# Changing an antibody Fv against a DUF192 domain-containing protein

The surface this antibody covers on its target, a DUF192 domain-containing protein from Hyphomicrobiales, is mostly loops with a stretch of helix alongside. It mixes aromatic and aliphatic side chains with charges of both signs.

Target: MIETVSGEARRFAMEYAITVGEREQGLMGRKLLGPDEGMIFDFGATQSAVMWMKNTILSLDMLFVNEKGEVVGVAERTQPYSEDIIPSPGPVRYVIEINGGRAQALGITPGSRVVQGLRPPS

Starting design: VH: EVQLQQSGAELVKPGASVKLSCTASGFEFEFVSMHWVKQRPEQGLEWIGRIIVGIGDTKYDPKFQGKATITADTSSNSAYLQLSSLTSEDTAVYYCSRIPKYVPLDYWGQGTLVTVSA VL: DIQMTQSPSSLSASLGGKVTITCKASQDLYRLLAWYQHKPGKGPRLLIHYTSTLRPGIPSRFSGSGSGRDYSFSISNLEPEDIATYYCLQYASGHTFGGGTKLEIK

Modelled complex:
């Protein structure tokens, strides 16, 4: 669950990419992603992250999230199939990918916080 | 199991063209880009270009623009490299490889030797 | 275009020893640097990607490190099967191989 800077709660059903293999797969080849679905990449530690849209059919919004769960950057409406790198705006631990345009539609901006769900349920 | 099977060795004359094939199995061919790499005798590896299979988009290293043409056929799970106006400079082993997303050139074909000889 | 300088061009080392190979890029790679092993008659084998991530099945005696423009690759406890030519690959912008390093065991 993500809380906007205005206090609005936004809920998503998330897949988790935690292992090296899961992160390497990402949303490659995915043709459908529901408006309230997404993927959380957990790099295991704070680091500079680099994302891209290679072989990715959907347009995505990418939320760069630090260890404390704060959104520190948003890359909106990334170009499907683009091979350009998308570096994080500094060290982060998580990247959240959702449908392109959903961040703007839901008011998710830098300063928003992931208040629940950064880790899969135990 | 991921496999990339390349066509057999070619002996061709200068000025001719040749078309090499690379047949994929063990993965969803439409979800990767297919890449071609050249190695001249006693020399290093050179990236030629790639095709994004799902949309047919191609890119080439400037050295190979006009020399190489990369295509793909999803019905046969095959990528192709056509080399035109062959010269002795084109004598090399040619490899195909794939990039799924975050792992570069993770599986390679066995290579195809092209010999350009008068 | 990103230029890659790989050093040295050849190495000779003893069994059980350690070697280090370097690649320097003309610009920041954001750690998007891979290492390949190439033996005659076979296609190259991916050993390491993203600077330091070992491929499944690759022995831990292979390692990589670096950031920015400067990257290193090491093999410890050298074995006869490590005789090969090794290449770095940058994949931050297009794809560029280093010039290669031929490793011999004396």
């Amino acid at each position: 669950m993500i809380e906007t800077v205005s206090g609005e709660a936004r809920r998503f059903a998330m897949e988790y990419a935690i292992t090296v293999g899961e992160r390497e797969q990402g949303l490659m080849g995915r043709k459908l992603l529901g408006p309230d679905e997404g993927m959380i990449f957990d790099f295991g530690a704070t680091q500079s992250a680099v994302m891209w849209m290679k072989n990715t059919i959907l347009s995505l919004d990418m939320l760069f999230v630090n260890e404390k769960g704060e959104v520190v950057g948003v890359a909106e409406r990334t170009q499907p199939y683009s091979e350009d790198i998308i570096p994080s705006p500094g060290p982060v631990r998580y990247v959240i990918e959702i449908n392109g345009g959903r961040a703007q539609a839901l008011g998710i901006t830098p300063g928003s916080r992931v208040v629940q769900g950064l880790r899969p349920p135990s | 199991e991921v496999q990339l099977q390349q066509s057999g060795a070619e002996l061709v004359k200068p000025g001719a063209s040749v078309k090499l094939s690379c047949t994929a199995s063990g993965f969803e061919f439409e979800f990767v880009s297919m890449h071609w790499v050249k190695q001249r005798p006693e020399q290093g590896l050179e990236w030629i270009g790639r095709i994004i299979v799902g949309i047919g988009d191609t890119k080439y290293d400037p050295k190979f623009q006009g020399k190489a043409t990369i295509t793909a056929d999803t019905s046969s799970n095959s990528a192709y490299l056509q080399l035109s106006s062959l010269t002795s400079e084109d004598t090399a082993v040619y490899y195909c490889s794939r990039i799924p997303k975050y792992v570069p050139l993770d599986y390679w074909g066995q290579g195809t030797l092209v010999t350009v000889s008068a | 275009d990103i230029q890659m300088t790989q050093s040295p061009s050849s190495l000779s080392a003893s069994l059980g020893g350690k070697v280090t190979i370097t690649c320097k890029a003309s610009q920041d790679l954001y750690r998007l640097l891979a290492w390949y092993q190439h033996k005659p008659g076979k296609g190259p084998r991916l050993l390491i990607h993203y600077t330091s991530t070992l491929r499944p099945g690759i022995p831990s005696r292979f390692s990589g490190s670096g950031s920015g423009r400067d990257y290193s690759f090491s093999i410890s406890n050298l074995e006869p099967e490590d005789i090969a030519t090794y290449y770095c690959l940058q994949y931050a912008s297009g794809h560029t191989f280093g010039g290669g390093t031929k490793l011999e065991i004396k």

All structures and outcomes here come from computation, and none has been measured. Binder residues carry H: or L: for the heavy or light chain, and unprefixed residues are the target's. Numbering is sequential along each chain.

At the start, the third heavy-chain loop lies against Glu24, Met28 and the stretch from Met51 to Thr56. The second heavy-chain loop meets Tyr81 and Glu83, while the light chain covers Val50, Trp52, Ile85 and Pro87. Each candidate is made from and compared with the working design, the best so far.

## H:I99E and L:H49R

Would H:I99E with L:H49R be considered affinity-maturing?

Prediction: Yes, modelled affinity rises greatly. H:Glu99 keeps the isoleucine's backbone hydrogen bond to Asn55 and adds a salt bridge to Lys54. In the framework, L:Arg49 replaces a hydrogen bond to Glu24 with a salt bridge. Elsewhere, L:Leu32 gains contact with Ile85 and L:Tyr50 loses its bond to the Ser48 backbone. Charge pairing probably explains the gain, though neither change is isolated. Both are carried forward.

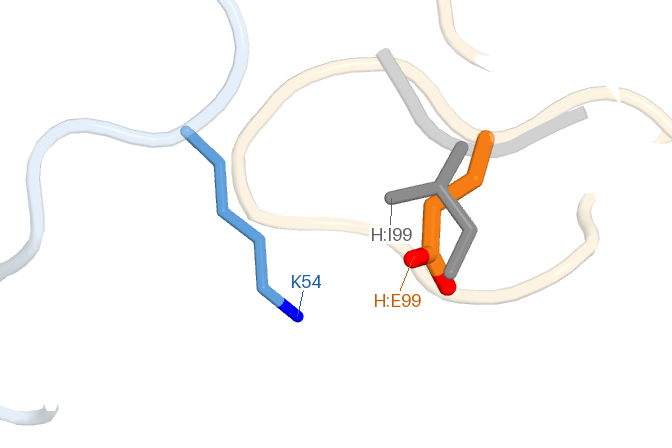
H:I99E beside Lys54, with the old side chain gray, the new one orange and target residues blue. Each close-up shows one of several predicted models, with close polar atoms joined by dashes; the description keeps to bonds found in a majority of the models.

## H:G54R and L:A92R

Is H:G54R with L:A92R favourable or unfavourable for binding?

Prediction: Favourable. In the second heavy-chain loop, glycine has no lasting contact, whereas H:Arg54 reaches Ile57, despite the nearby positive Lys31. In the third light-chain loop, L:Arg92 rests against Ile85, which alanine only grazes. L:Tyr30 picks up Val50 and Pro87, while L:Leu32 leaves Ile85. The arginines' long hydrocarbon stems may supply useful packing. Both join the working design.

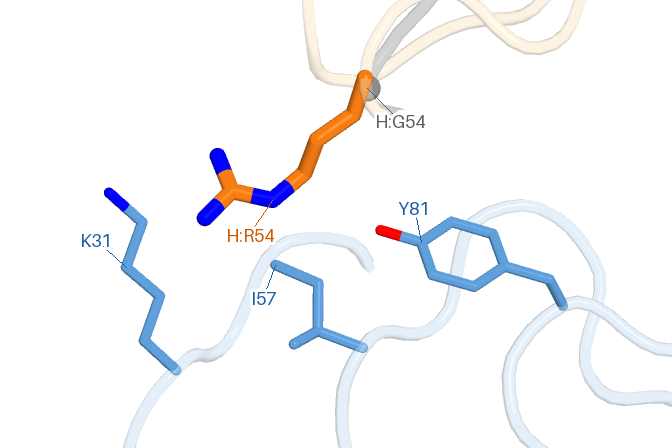
H:G54R with Lys31, Ile57 and Tyr81.

## H:K101W and L:L32Y

Up, down or flat: how do H:K101W and L:L32Y affect binding?

Prediction: Sharply down. H:Lys101 lies against Met28, Trp52 and Lys54, hydrogen-bonds to Thr56 and bonds through its backbone to Trp52, which L:Leu32 also touches. The candidate cannot be placed reliably, so crowding by the larger rings is only a guess. Neither change is kept.

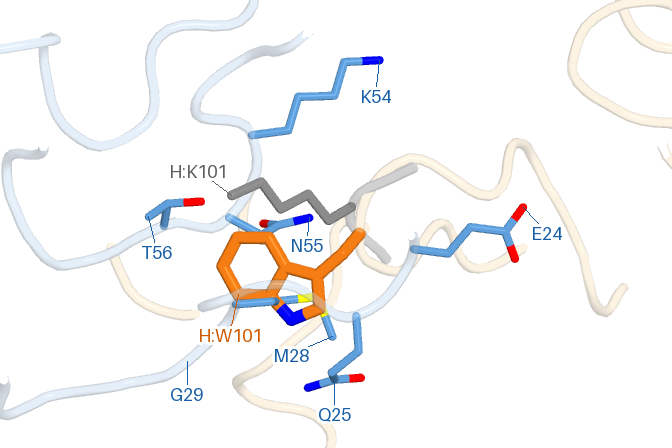
H:K101W laid onto the working design's pose, near Met28, Lys54 and Thr56.

## H:E99L and H:K101Y

How does H:E99L with H:K101Y look for binding?

Prediction: Poor; computed binding deteriorates greatly. The new contacts are uncertain because no dependable pose emerges. Still, leucine cannot form the salt bridge to Lys54, and a rigid tyrosine may fit badly where the flexible lysine sits. The working design stands.

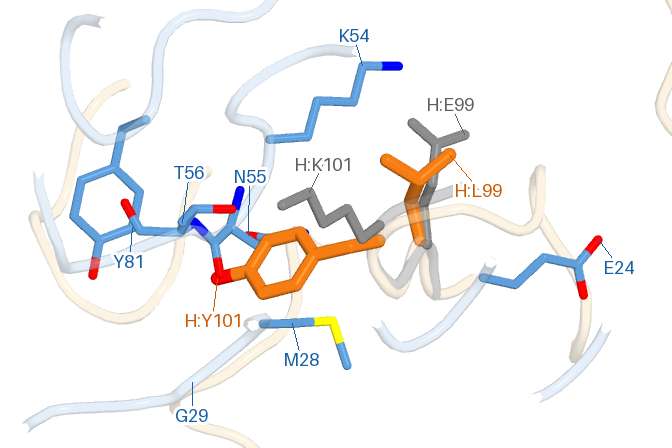
H:K101Y and H:E99L laid onto the working design's pose, near Met28, Lys54, Asn55 and Thr56.

## L:Y50S and L:Y91E

Do L:Y50S and L:Y91E strengthen the binder's hold?

Prediction: No, binding stays roughly where it is. L:Ser50 gives up faint contacts with Ser48 and Val50. L:Glu91 only brushes Trp52 and Lys54, where tyrosine sits against Trp52. Meanwhile, H:Glu30 forms a salt bridge to Lys31, H:Phe31 meets that lysine, and L:Arg49 packs against Glu24. Either the tyrosines contribute little or these gains compensate. Neither change is adopted.

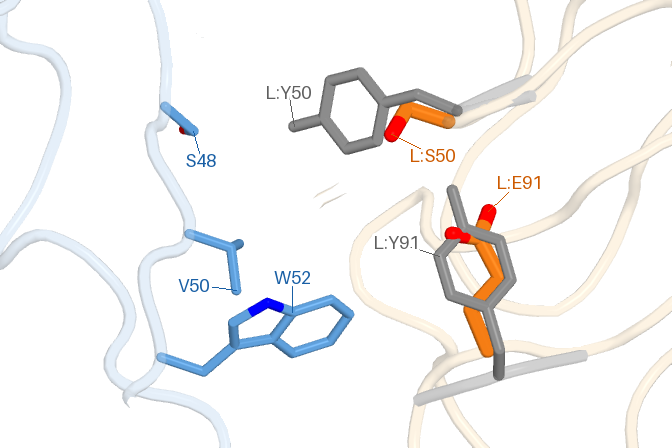
L:Y91E and L:Y50S with Ser48, Val50 and Trp52.

## H:I55P and H:K101L

Is binding preserved, improved or reduced following H:I55P and H:K101L?

Prediction: Greatly reduced, with no trustworthy pose to inspect. Proline may distort the loop that holds H:Ile55 against Tyr81. Leucine retains hydrocarbon at H:101 but has no amine to offer Thr56. Both changes are dropped.

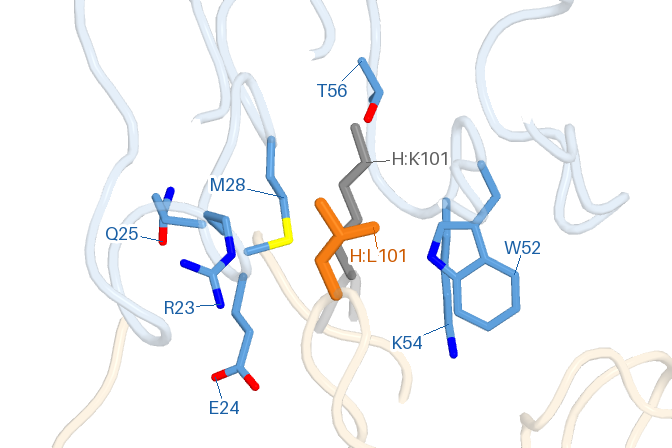
H:K101L with Met28, Trp52, Lys54 and Thr56.

## H:P100Y and H:Y102F

Would H:P100Y with H:Y102F mature affinity?

Prediction: No, expected affinity erodes severely. H:Tyr100 still touches Met28 but lacks proline's backbone hydrogen bond to Asn55. H:Phe102 still meets Glu24, Met51 and Trp52, but without a hydroxyl it loses the bond to the Trp52 backbone. Since packing survives, and H:Phe31 even gains Lys31, the missing hydrogen bonds are the likely cause. The pair is set aside.

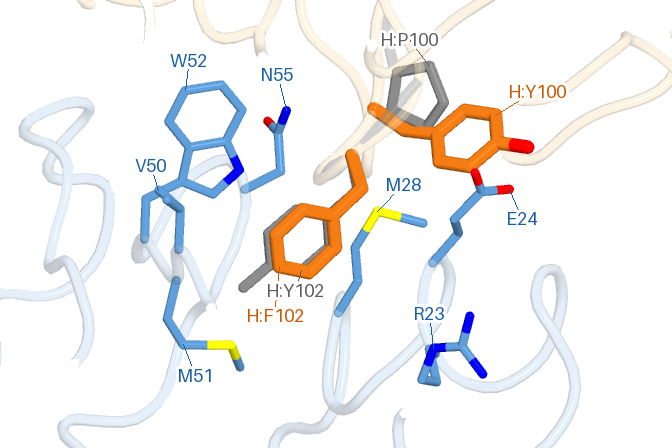
H:Y102F and H:P100Y with Glu24, Met28, Met51, Trp52 and Asn55.

## H:I55R and L:R92D

Are H:I55R and L:R92D together favourable or unfavourable for binding?

Prediction: Unfavourable. H:Arg55 contacts Tyr81 as isoleucine does, but L:Asp92 trades arginine's packing against Ile85 for glancing contact with Ile85 and Glu83. L:Tyr30 also loses Val50 and Pro87. Thinner light-chain packing, perhaps with repulsion from Glu83, seems to outweigh new contacts from H:Glu30 and H:Phe31 to Lys31. The working design is unchanged.

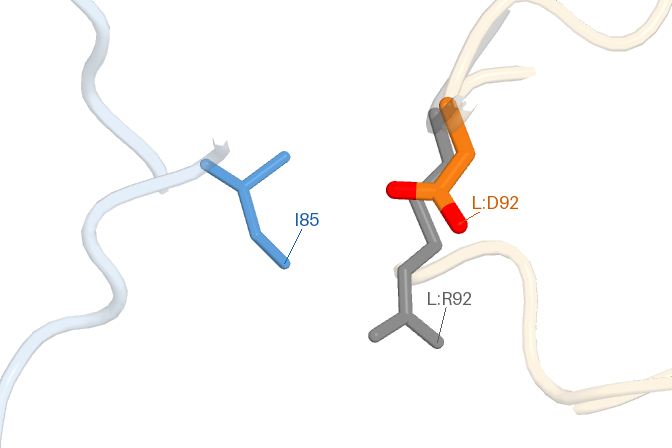
L:R92D beside Ile85.

## H:E99L and L:Y30S

Does binding go up, go down or stay flat with H:E99L and L:Y30S?

Prediction: Far down. The changes remove the charge paired with Lys54 and the ring covering Val50, Ile85 and Pro87. Either loss could matter, but the pose is too uncertain to show what replaces them. Neither change goes forward.

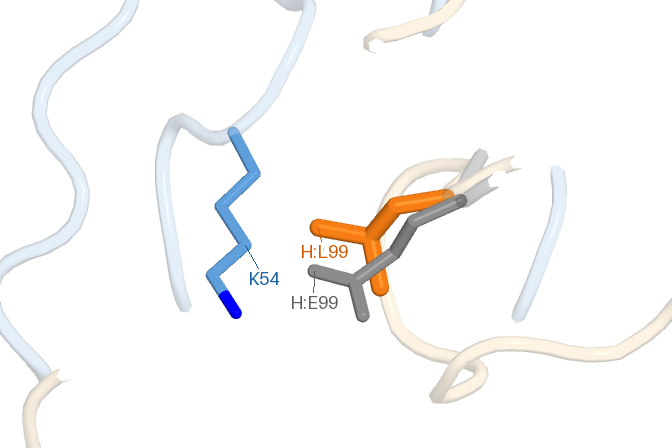
H:E99L beside Lys54.

## H:F31D and L:H95F

How do H:F31D and L:H95F look for binding?

Prediction: Promising; modelled binding improves. In the first heavy-chain loop, phenylalanine rests on Gly29, whereas H:Asp31 only skims Met28, Gly29 and Asn55. L:Phe95, like histidine, hardly reaches Lys54. These contacts do not explain the gain, which may be indirect: H:Ser33 now hydrogen-bonds to Asn55, H:Arg54 bonds to Tyr81, and H:Glu99 packs against Lys54. Both changes enter the working design.

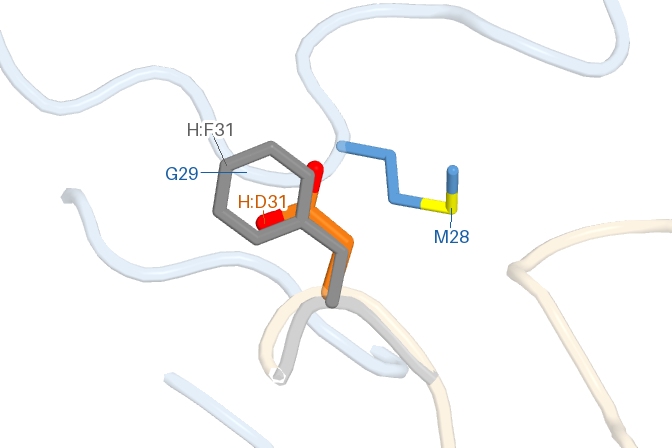
H:F31D with Met28 and Gly29.

## H:V32L and L:R49N

Does H:V32L with L:R49N tighten the hold on the target?

Prediction: No, binding is about the same. Valine and leucine at H:32 both just graze Asn55. L:Asn49 loses the salt bridge to Glu24, but L:Arg55 forms one instead, which may compensate. H:Arg54 also loses its bond to Tyr81. Neither change is retained.

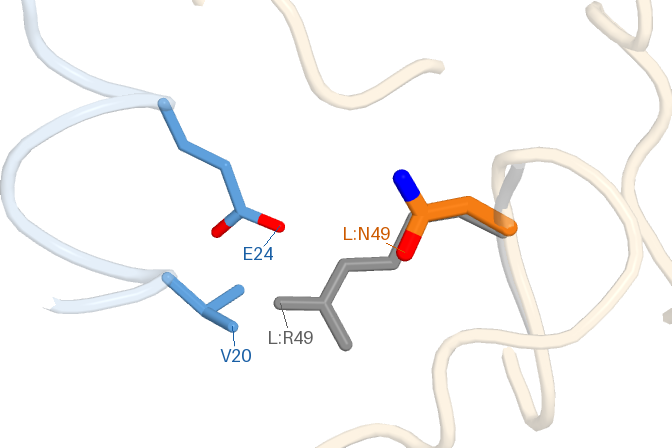
L:R49N with Val20 and Glu24.

## H:V32N and H:R54I

Following H:V32N and H:R54I, is binding preserved, improved or reduced?

Prediction: Reduced. H:Asn32 stays marginal, adding a faint touch of Met28 to valine's of Asn55. H:Ile54 lies against Tyr81 but forfeits arginine's hydrogen bond to it and its contact with Ile57. That suggests a need for length and a polar tip, though H:V32N may contribute. The working design stays.

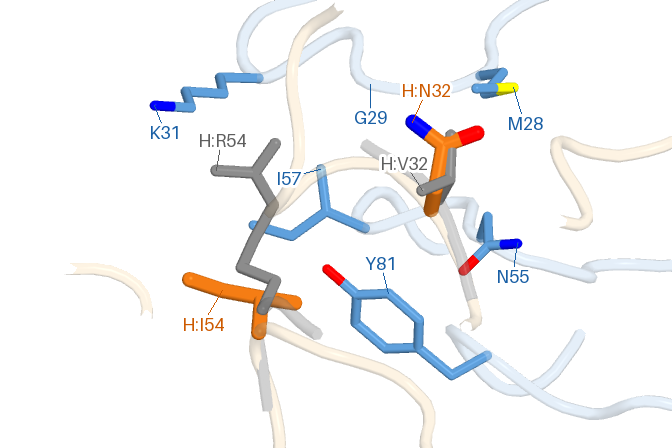
H:R54I and H:V32N with Met28, Lys31, Asn55, Ile57 and Tyr81.

## H:Y102I and L:R49Y

Would H:Y102I with L:R49Y count as affinity-maturing?

Prediction: No, computed affinity falls steeply. H:Ile102 keeps only Glu24, losing the packing against Met51 and Trp52 and the bond to the Trp52 backbone. L:Tyr49 touches and hydrogen-bonds to Glu24 but cannot form a salt bridge. Since an earlier candidate tolerates losing L:Arg49, H:102 is the likelier cause. Both changes are discarded.

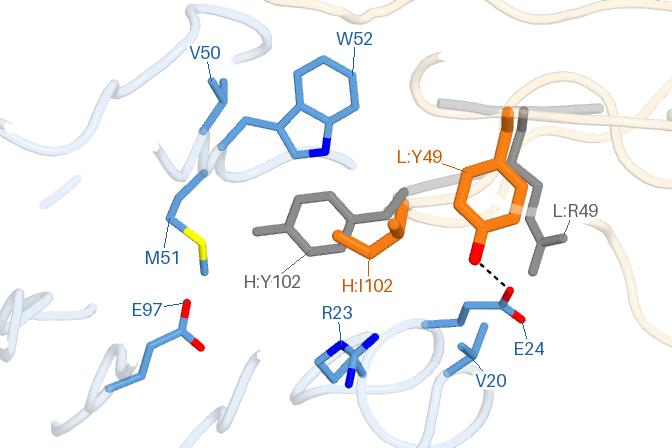
H:Y102I and L:R49Y with Glu24, Met51 and Trp52.

## H:D31Q and H:K101H

Is H:D31Q with H:K101H favourable or unfavourable for binding?

Prediction: Strongly unfavourable. H:Gln31 settles against Gly29, which aspartate only skims. H:His101 retains Met28 and Trp52, including the backbone bond, but swaps packing against Lys54 for Met53 and bonds to the Lys54 backbone instead of Thr56. Shorter and mostly neutral, histidine probably cannot replace lysine's charged tip, although the two changes are not separated. Neither is kept.

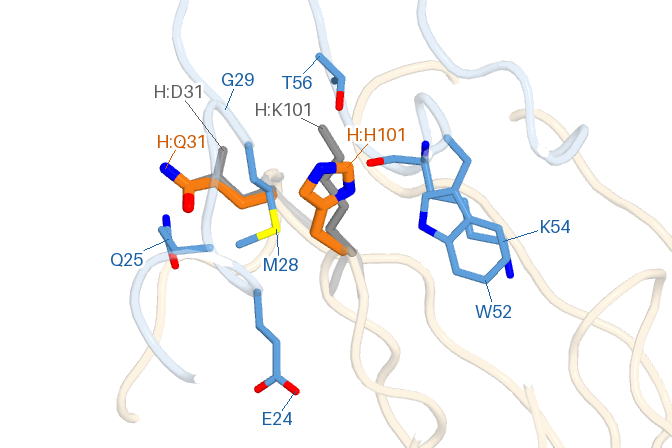
H:K101H and H:D31Q with Met28, Gly29, Trp52, Lys54 and Thr56.

## H:E99D and H:Y102F

Up, down or flat: where do H:E99D and H:Y102F take binding?

Prediction: Down by a large margin. H:Asp99 preserves glutamate's contacts with Lys54 and Asn55 and avoids its closeness to the negative Glu83. H:Phe102 still meets Glu24 and Trp52 but loses Met51 and the bond to the Trp52 backbone. Both candidates containing H:Y102F fare badly, which points to the hydroxyl without isolating it. The working design stands.

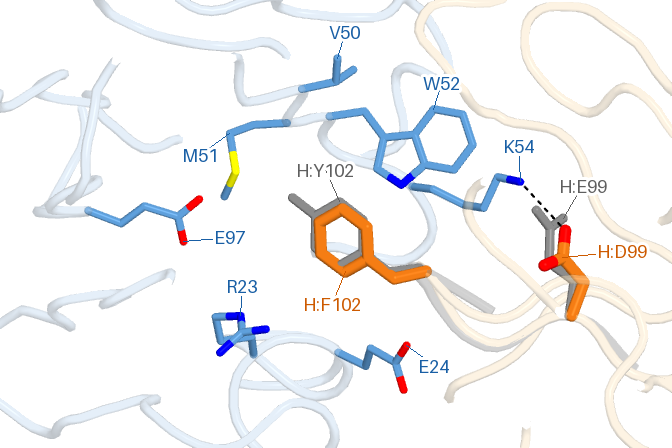
H:Y102F and H:E99D with Glu24, Met51, Trp52 and Lys54.

## The final design

The best design overall carries H:F31D, H:G54R, H:I99E, L:H49R, L:A92R and L:H95F. Its interface is confidently modelled, and it is predicted to bind far better than the start.

Final design: VH: EVQLQQSGAELVKPGASVKLSCTASGFEFEDVSMHWVKQRPEQGLEWIGRIIVRIGDTKYDPKFQGKATITADTSSNSAYLQLSSLTSEDTAVYYCSREPKYVPLDYWGQGTLVTVSA VL: DIQMTQSPSSLSASLGGKVTITCKASQDLYRLLAWYQHKPGKGPRLLIRYTSTLRPGIPSRFSGSGSGRDYSFSISNLEPEDIATYYCLQYRSGFTFGGGTKLEIK

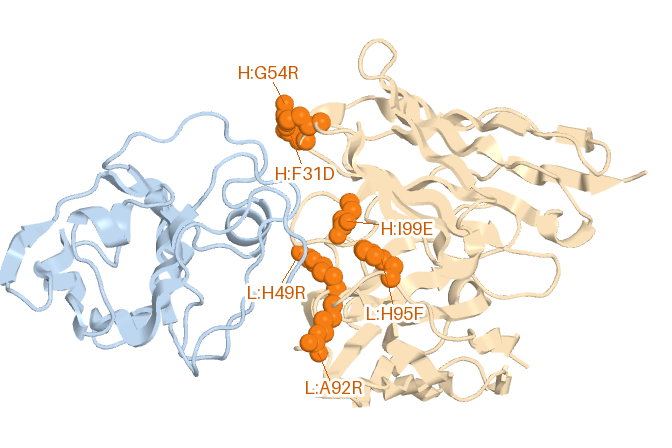
The final complex, with the target pale blue, the binder pale orange and side chains that differ from the start as orange spheres.

The predictions favour a core in the third heavy-chain loop: glutamate at H:99 to pair with Lys54, proline at H:100 against Met28 and Asn55, lysine at H:101 to reach Thr56, and tyrosine at H:102 to bond to the Trp52 backbone. Around it, they favour a positive charge near Glu24, arginines at H:54 and L:92 to reach Ile57 and Ile85, and probably a ring at L:30. There appears to be more freedom at H:32, L:50 and L:91.

Because the changes come in pairs, each preference is an inference. The predictions argue most consistently against leucine at H:99, a ring or leucine at H:101, and loss of the hydroxyl at H:102, even when the replacement looks conservative.